Client: An aspartate sits on a strand beside a hydrophobic patch in my target, a STAS domain-containing protein from Beijerinckiaceae.

The target sequence is: MGETQGNTAPSNRAQEPRRARIVELPAALDLKAAAPLVAELLACRGDELLVDASRVERLGGQCLQALMSAAMTWKADELPLAIVDASQDFIDGLRRFGVALEDLTDRDFTK

My starting nanobody is: EVQLVESGGGLVQAGGSLRLSCVASGITLRDGGTAWYRQPPGNERDWVATIYKEHTLYADSVKGRFTVSRDNAKNTLYLQMNSLEPEDTATYYCWDEYYNIWGQGTLVTVSS

Predicted structure:
Amino acid sequence: MGETQGNTAPSNRAQEPRRARIVELPAALDLKAAAPLVAELLACRGDELLVDASRVERLGGQCLQALMSAAMTWKADELPLAIVDASQDFIDGLRRFGVALEDLTDRDFTK
Amino acid sequence: EVQLVESGGGLVQAGGSLRLSCVASGITLRDGGTAWYRQPPGNERDWVATIYKEHTLYADSVKGRFTVSRDNAKNTLYLQMNSLEPEDTATYYCWDEYYNIWGQGTLVTVSS
């Protein structure tokens, strides 16, 4: 069993080729899902990112905040982030929070 | 054995076109992400295009000129490159996200 790997050596990751990453969101984007979601998104930082929202049945505020923060981060990094196949429940969740899908996704990236 | 094999590279004049192929063997290209990358001489490998389900995604530098597609019956990923420019000169690599494997690359040289 290996040792736990902390956040100890980030700079060497810059030598790996960048890759488009794909993250499939879970059905329940609730409070308990927020920390794992942030961790997964951070692991993809530096790569172009496609987020599959097809299985989402519930969208909570903290998970939405994580997605909005990721969209801002990818924009600042000048890398595309796109939400694709958004379920109706995901879209309805965005509407409840007054957030537009285009605030989270790069339209040119998905085309 | 599991591998991706690119082909179709070569020398082409600026403004010309090439179609690259990436044939997968030992795995089936899935309904997950498969992508093209390129490494210009003396530079880092850069993302070019991705296909995931029915979605195609492109780097800004190639939008409108390159088209990625997949033929599941032939287990093959394609990159159609039109209106080629000298800065498109690179070794082009196929990458499968699900299996995290790379091809060996095919060289494209665009002369002005």

How do they meet?

Consultant: That aspartate is target D52, and the patch includes I22, L50 and V84. In the binder's CDR2, Y52 lies on the patch and hydrogen-bonds to the aspartate, while K53 pairs with target D52 and D85. The framework and CDR3 meet the target's P17 to A20 stretch. All structures and outcomes here are computed rather than measured, with each mutation's effect inferred from a predicted interface score. Numbering runs sequentially along each chain, without an antibody scheme.

Client: What does E54->K + N100->W do to the binder?

Consultant: The modelled interface improves greatly, making this the current lead. In CDR3, N100 hydrogen-bonds to target R19, whereas W100 rests against Q5, R19 and R21. Framework Y37 also gains a hydrogen bond to target E48. K54, in CDR2, finds no steady partner, nor does the glutamate it replaces. The broad indole may help by covering more surface, though both mutations arrive together.

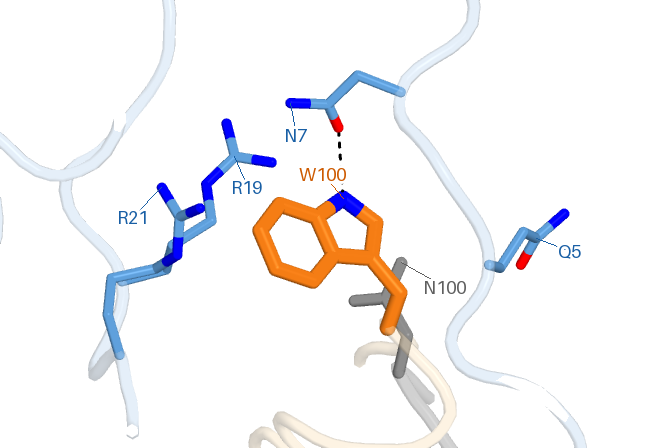
N100->W near target Q5, R19 and R21, with the old side chain gray, the new one orange and target residues blue. Here and below, any dashes link polar atoms that lie close in one sampled model; the description keeps to bonds found in a majority of the models.

Client: And L57->W + W100->S?

Consultant: Computed binding goes down sharply. In CDR2, L57 contacts target L50 and F109, and tryptophan extends that to A20, I22 and T110. But S100 holds none of W100's contacts, the pose shifts, and binder Y37 loses hydrogen bonds to target R19, A20 and E48. Extra bulk at 57 or lost bulk at 100 could be responsible.

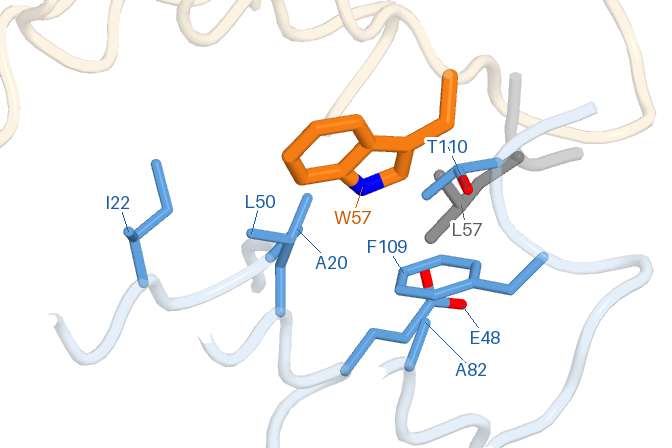
L57->W among target A20, I22, L50, F109 and T110.

Client: How does E97->A + Y98->K fare in CDR3?

Consultant: It is superior by the score and becomes the current lead. E97 lies against target R21 and I22, while alanine only grazes A20 and I22. Position 98 has no steady contact either way. The contacts don't explain the gain, though removing an acid near target E24 might help.

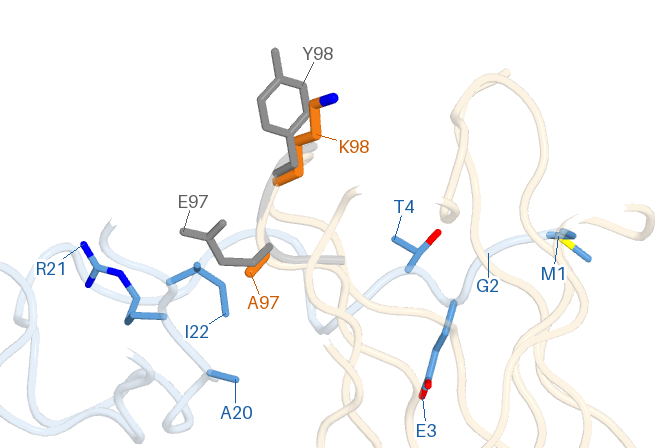
E97->A + Y98->K with target A20, R21 and I22.

Client: What about A97->R + Y99->E?

Consultant: That is predicted to boost binding, so both mutations carry forward. Unlike alanine, R97 reaches target E24 for a salt bridge, leans on I22 and hydrogen-bonds to its backbone. Position 99 stays without a steady partner. The pose shifts, and framework D46 gains a salt bridge to target R19. Arginine's length and charge plausibly suit this edge of the site.

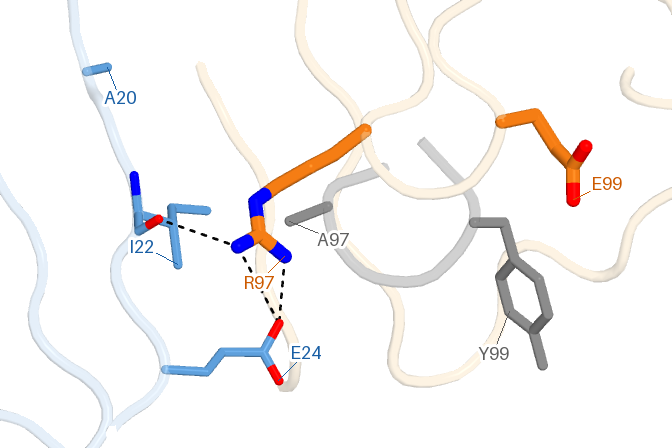
A97->R + Y99->E with target A20, I22 and E24.

Client: What comes of L57->I + W100->N?

Consultant: The modelled interface deteriorates, and the current lead stands. Isoleucine keeps leucine's contacts with target L50, F109 and T110. W100, which now lies along target S11, N12, R13 and E16, gives way to an asparagine with no lasting contact. The pose moves and binder Y37 loses its hold on target P17, R18 and the R19 backbone. Position 100 looks the likelier cause.

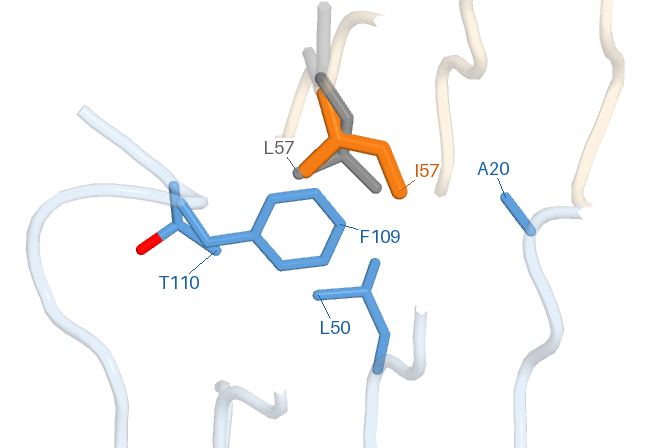
L57->I beside target L50, F109 and T110.

Client: And Y52->V + A59->V, in CDR2?

Consultant: It is far inferior by the score, and the binder cannot be placed reliably. Y52 covers target I22 and L50 while hydrogen-bonding to D52, and valine has neither the reach nor the hydroxyl for that. A59 only brushes target R19, so I suspect the tyrosine's loss, although added bulk at 59 could contribute.

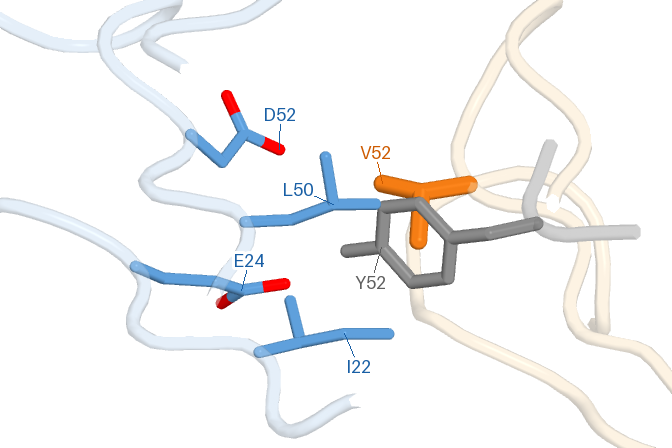
Y52->V with target I22, L50 and D52.

Client: How about L57->I + W100->M?

Consultant: Computed binding goes up, and this becomes the current lead. I57 again keeps leucine's partners. M100 settles against target Q15 and E16, replacing tryptophan's wider contact, and binder K53 gains a salt bridge to target D85. This design differs from the I57, N100 variant only at 100, so methionine outperforms asparagine there, perhaps because its flexible, nonpolar chain can follow the target's surface.

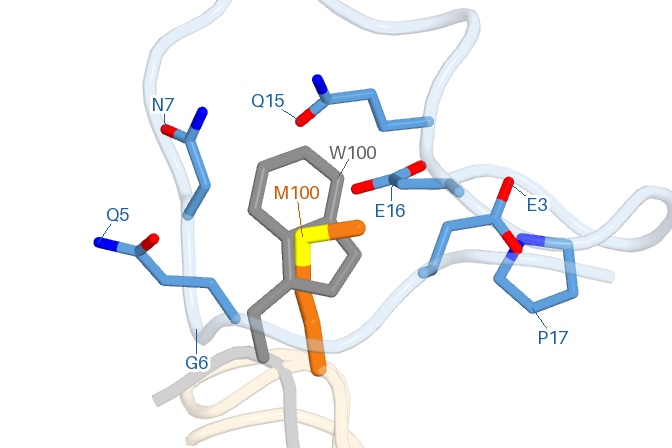
W100->M near target Q15, E16 and P17.

Client: What happens with W95->I + K98->Y?

Consultant: Binding is predicted to diminish greatly. W95, in CDR3, rests on target P17, while isoleucine merely skims R19. Position 98 still has no steady contact. The binder shifts, gaining contacts with target R107 but losing its D46 salt bridge to R19 and its W47 contacts with R19 and A20. The ring on proline may help seat the framework.

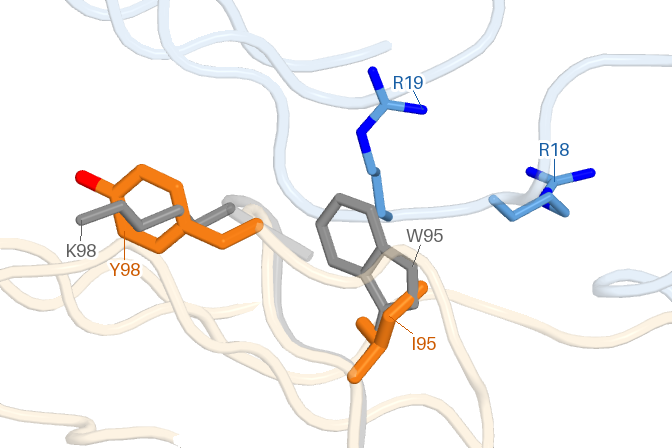
W95->I + K98->Y near target R18 and R19, with the old binder laid onto the new pose.

Client: And K54->Y + M100->F?

Consultant: The score is essentially unchanged, so the current lead stays. Phenylalanine meets target Q15 and E16 just as methionine does, and neither residue at 54 engages the target steadily. Position 100 seems to accept more than one large hydrophobic side chain.

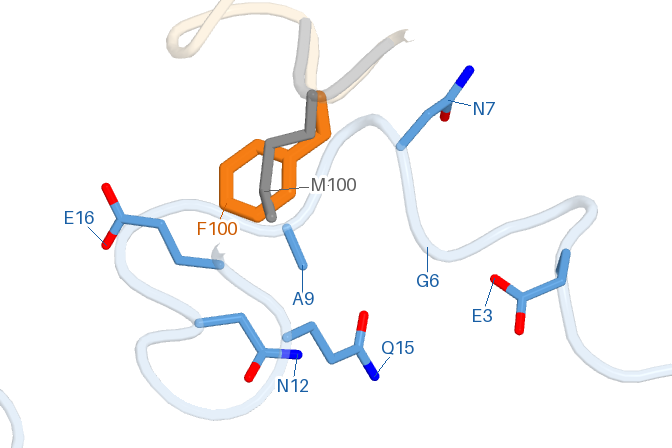
M100->F beside target Q15 and E16.

Client: What does K53->H + H55->N give in CDR2?

Consultant: Computed binding holds level, and neither mutation is kept. K53 forms salt bridges to target D52 and D85 and a hydrogen bond to S54, while histidine offers just a hydrogen bond to D85. N55 preserves H55's contact with target V84 and its bond to D85. Neutral hydrogen bonding apparently serves about as well as the salt bridges here.

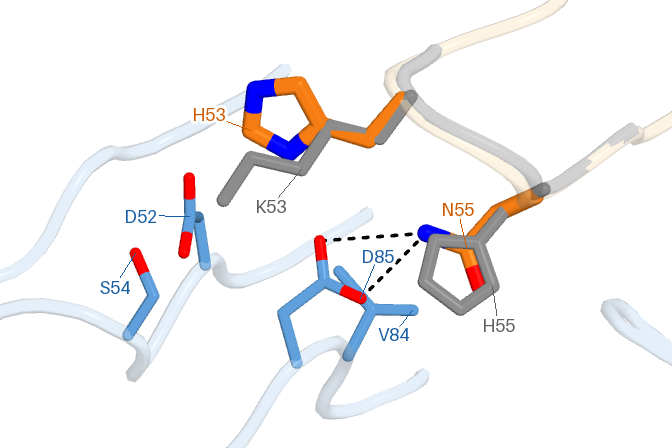
K53->H + H55->N with target D52, S54, V84 and D85.

Client: What about Y52->N + K53->E?

Consultant: The modelled interface deteriorates severely, leaving no dependable binding geometry. Asparagine lacks the ring that covers target I22 and L50. Glutamate would bring negative charge to where lysine pairs with target D52 and D85. Either could account for the result.

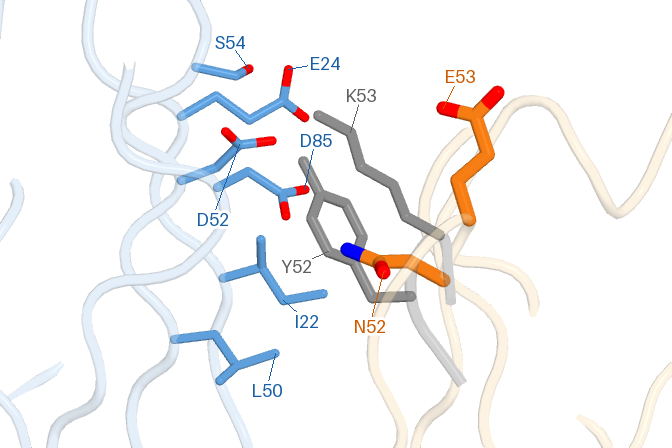
Y52->N + K53->E near target I22, L50, D52 and D85, with the variant laid onto the earlier design's pose.

Client: And T56->E + E99->R?

Consultant: By the score it is comparable, and the current lead remains. T56, in CDR2, lightly touches target F109 and T110, while E56 makes a backbone-to-backbone hydrogen bond with K111, which needs no particular side chain. Position 99 reverses its charge and still has no steady partner, suggesting it is tolerant.

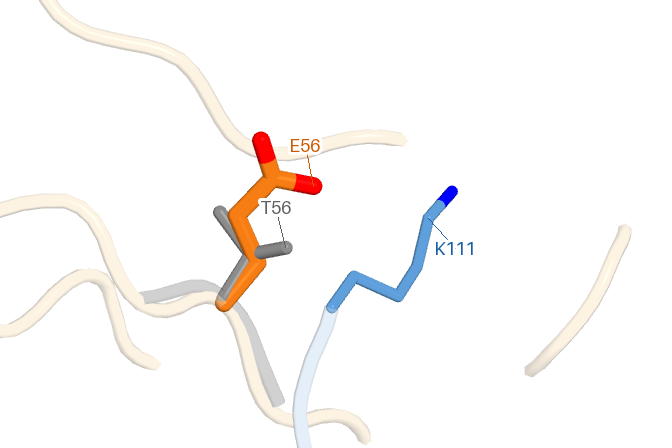
T56->E beside target K111.

Client: How does Y52->W + K53->S do?

Consultant: Computed binding goes down steeply, and the binder's placement becomes uncertain. Tryptophan is aromatic but bulkier, and lacks the hydroxyl that tyrosine can offer target D52. Serine gives up lysine's charge and its reach toward D52 and D85. Aromatic character at 52 is not enough in this pairing, though the serine may share the blame.

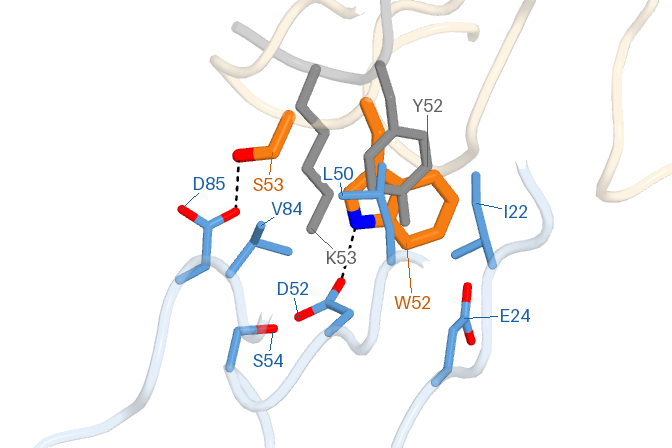
Y52->W + K53->S with target I22, L50, D52 and D85.

Client: And Y52->D + R97->H?

Consultant: This is much inferior by the score, with no trustworthy model of the complex. Aspartate would face target D52 with a like charge and leave I22 and L50 uncovered. In the current lead, R97 bridges to target E16 and E24, despite nearby R13, and bonds to the I22 backbone. Shorter, mostly neutral histidine is unlikely to replace that.

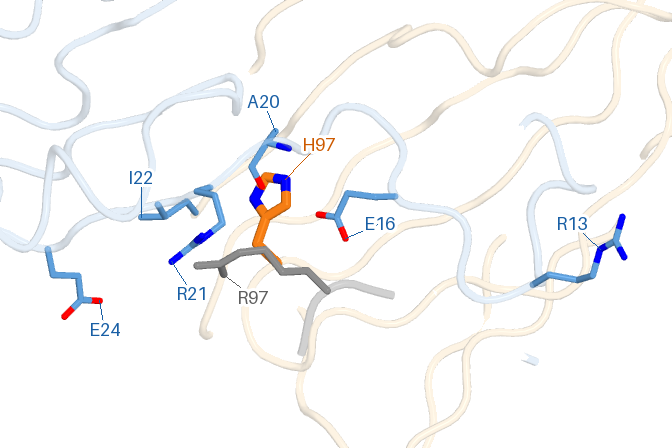
R97->H with target R13, E16, I22 and E24.

Client: What follows from T50->V + K54->Y?

Consultant: The pair is predicted to diminish binding. At CDR2 position 50, threonine and valine both just graze target A20 and I22, and 54 remains unengaged, yet the pose shifts. The contacts offer no explanation. Since Y54 appears in an earlier round without a net cost, losing threonine's hydroxyl is the more likely reason.

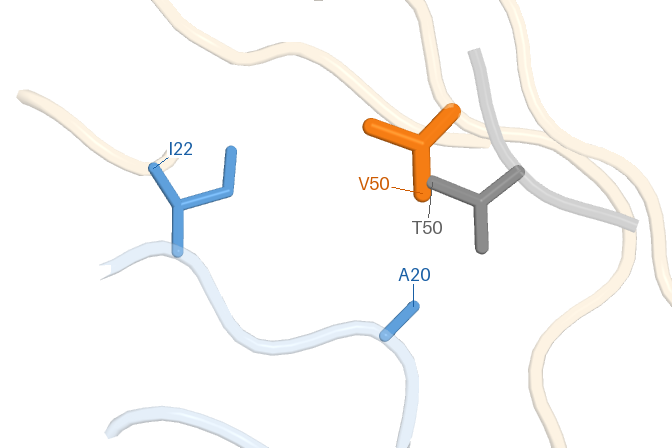
T50->V near target A20 and I22.

Client: What about A59->S + K98->R?

Consultant: The modelled interface is much the same, so the current lead is retained. Serine brushes target R19 as alanine does, and arginine at 98 has no more of a partner than lysine. Both are conservative mutations at the margins.

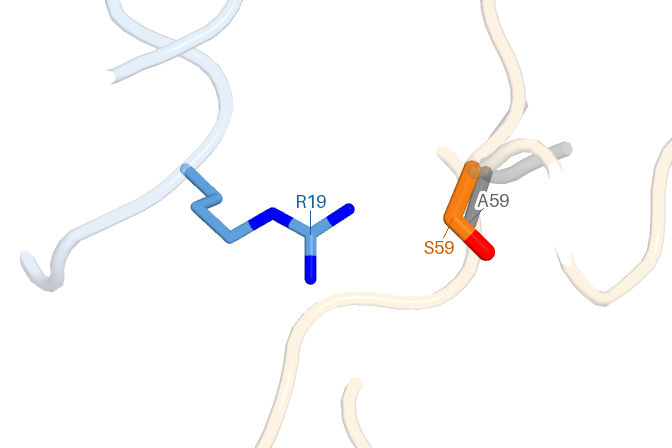
A59->S beside target R19.

Client: And H55->Y + M100->D?

Consultant: Computed binding goes down markedly. Y55 keeps histidine's contacts with target V84 and D85 and adds T110. D100 loses methionine's contact with target Q15 and E16, possibly repelled by that glutamate. The pose shifts, separating binder W95 from target P17 and binder W47 from F109. Aspartate is the stronger suspect, but the larger ring at 55 could also move the binder.

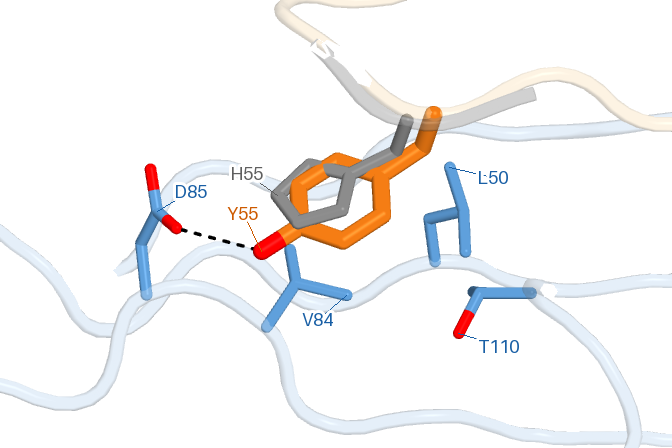
H55->Y with target V84, D85 and T110.

Client: Which design is best overall?

Consultant: The one from the L57->I + W100->M round. Relative to the start, it carries E54->K + L57->I + E97->R + Y98->K + Y99->E + N100->M. It is far superior by the score, and its interface is predicted with confidence.

Its sequence is: EVQLVESGGGLVQAGGSLRLSCVASGITLRDGGTAWYRQPPGNERDWVATIYKKHTIYADSVKGRFTVSRDNAKNTLYLQMNSLEPEDTATYYCWDRKEMIWGQGTLVTVSS

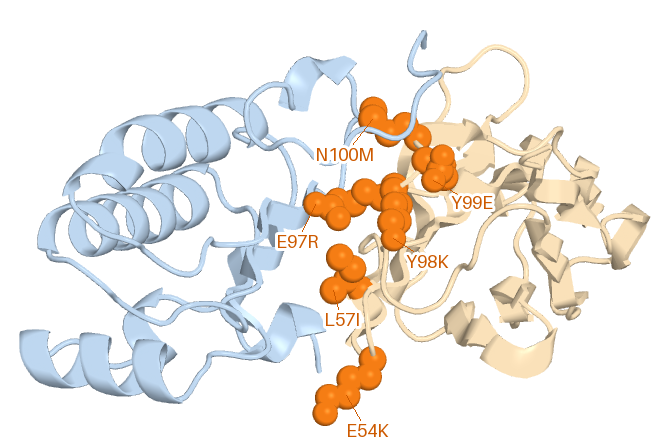
The whole final complex, with the target pale blue, the binder pale orange and side chains that differ from the start as orange spheres.

Client: So what does this target want from a binder?

Consultant: The predictions favor tyrosine at binder position 52, covering target I22 and L50 and bonding to D52. Every variant replacing it loses a reliable placement, though each carries a second mutation. They also favor hydrogen-bond donors at 53 and 55 facing target D85, and leucine or isoleucine at 57 against target L50 and F109.

In CDR3, they favor tryptophan at 95 on target P17, arginine at 97 reaching target E16 and E24, and methionine or phenylalanine at 100 along target Q15 and E16. Framework Y37, D46 and W47 hold the target's P17 to A20 stretch, and several predicted losses come with disruption there. Binder positions 54, 98 and 99 make no steady contact and appear more flexible in what they accept.

The predictions argue against acids facing target D52, D85 or E16, against small polar residues at 100 and, more tentatively, against tryptophan at 57 or valine at 50.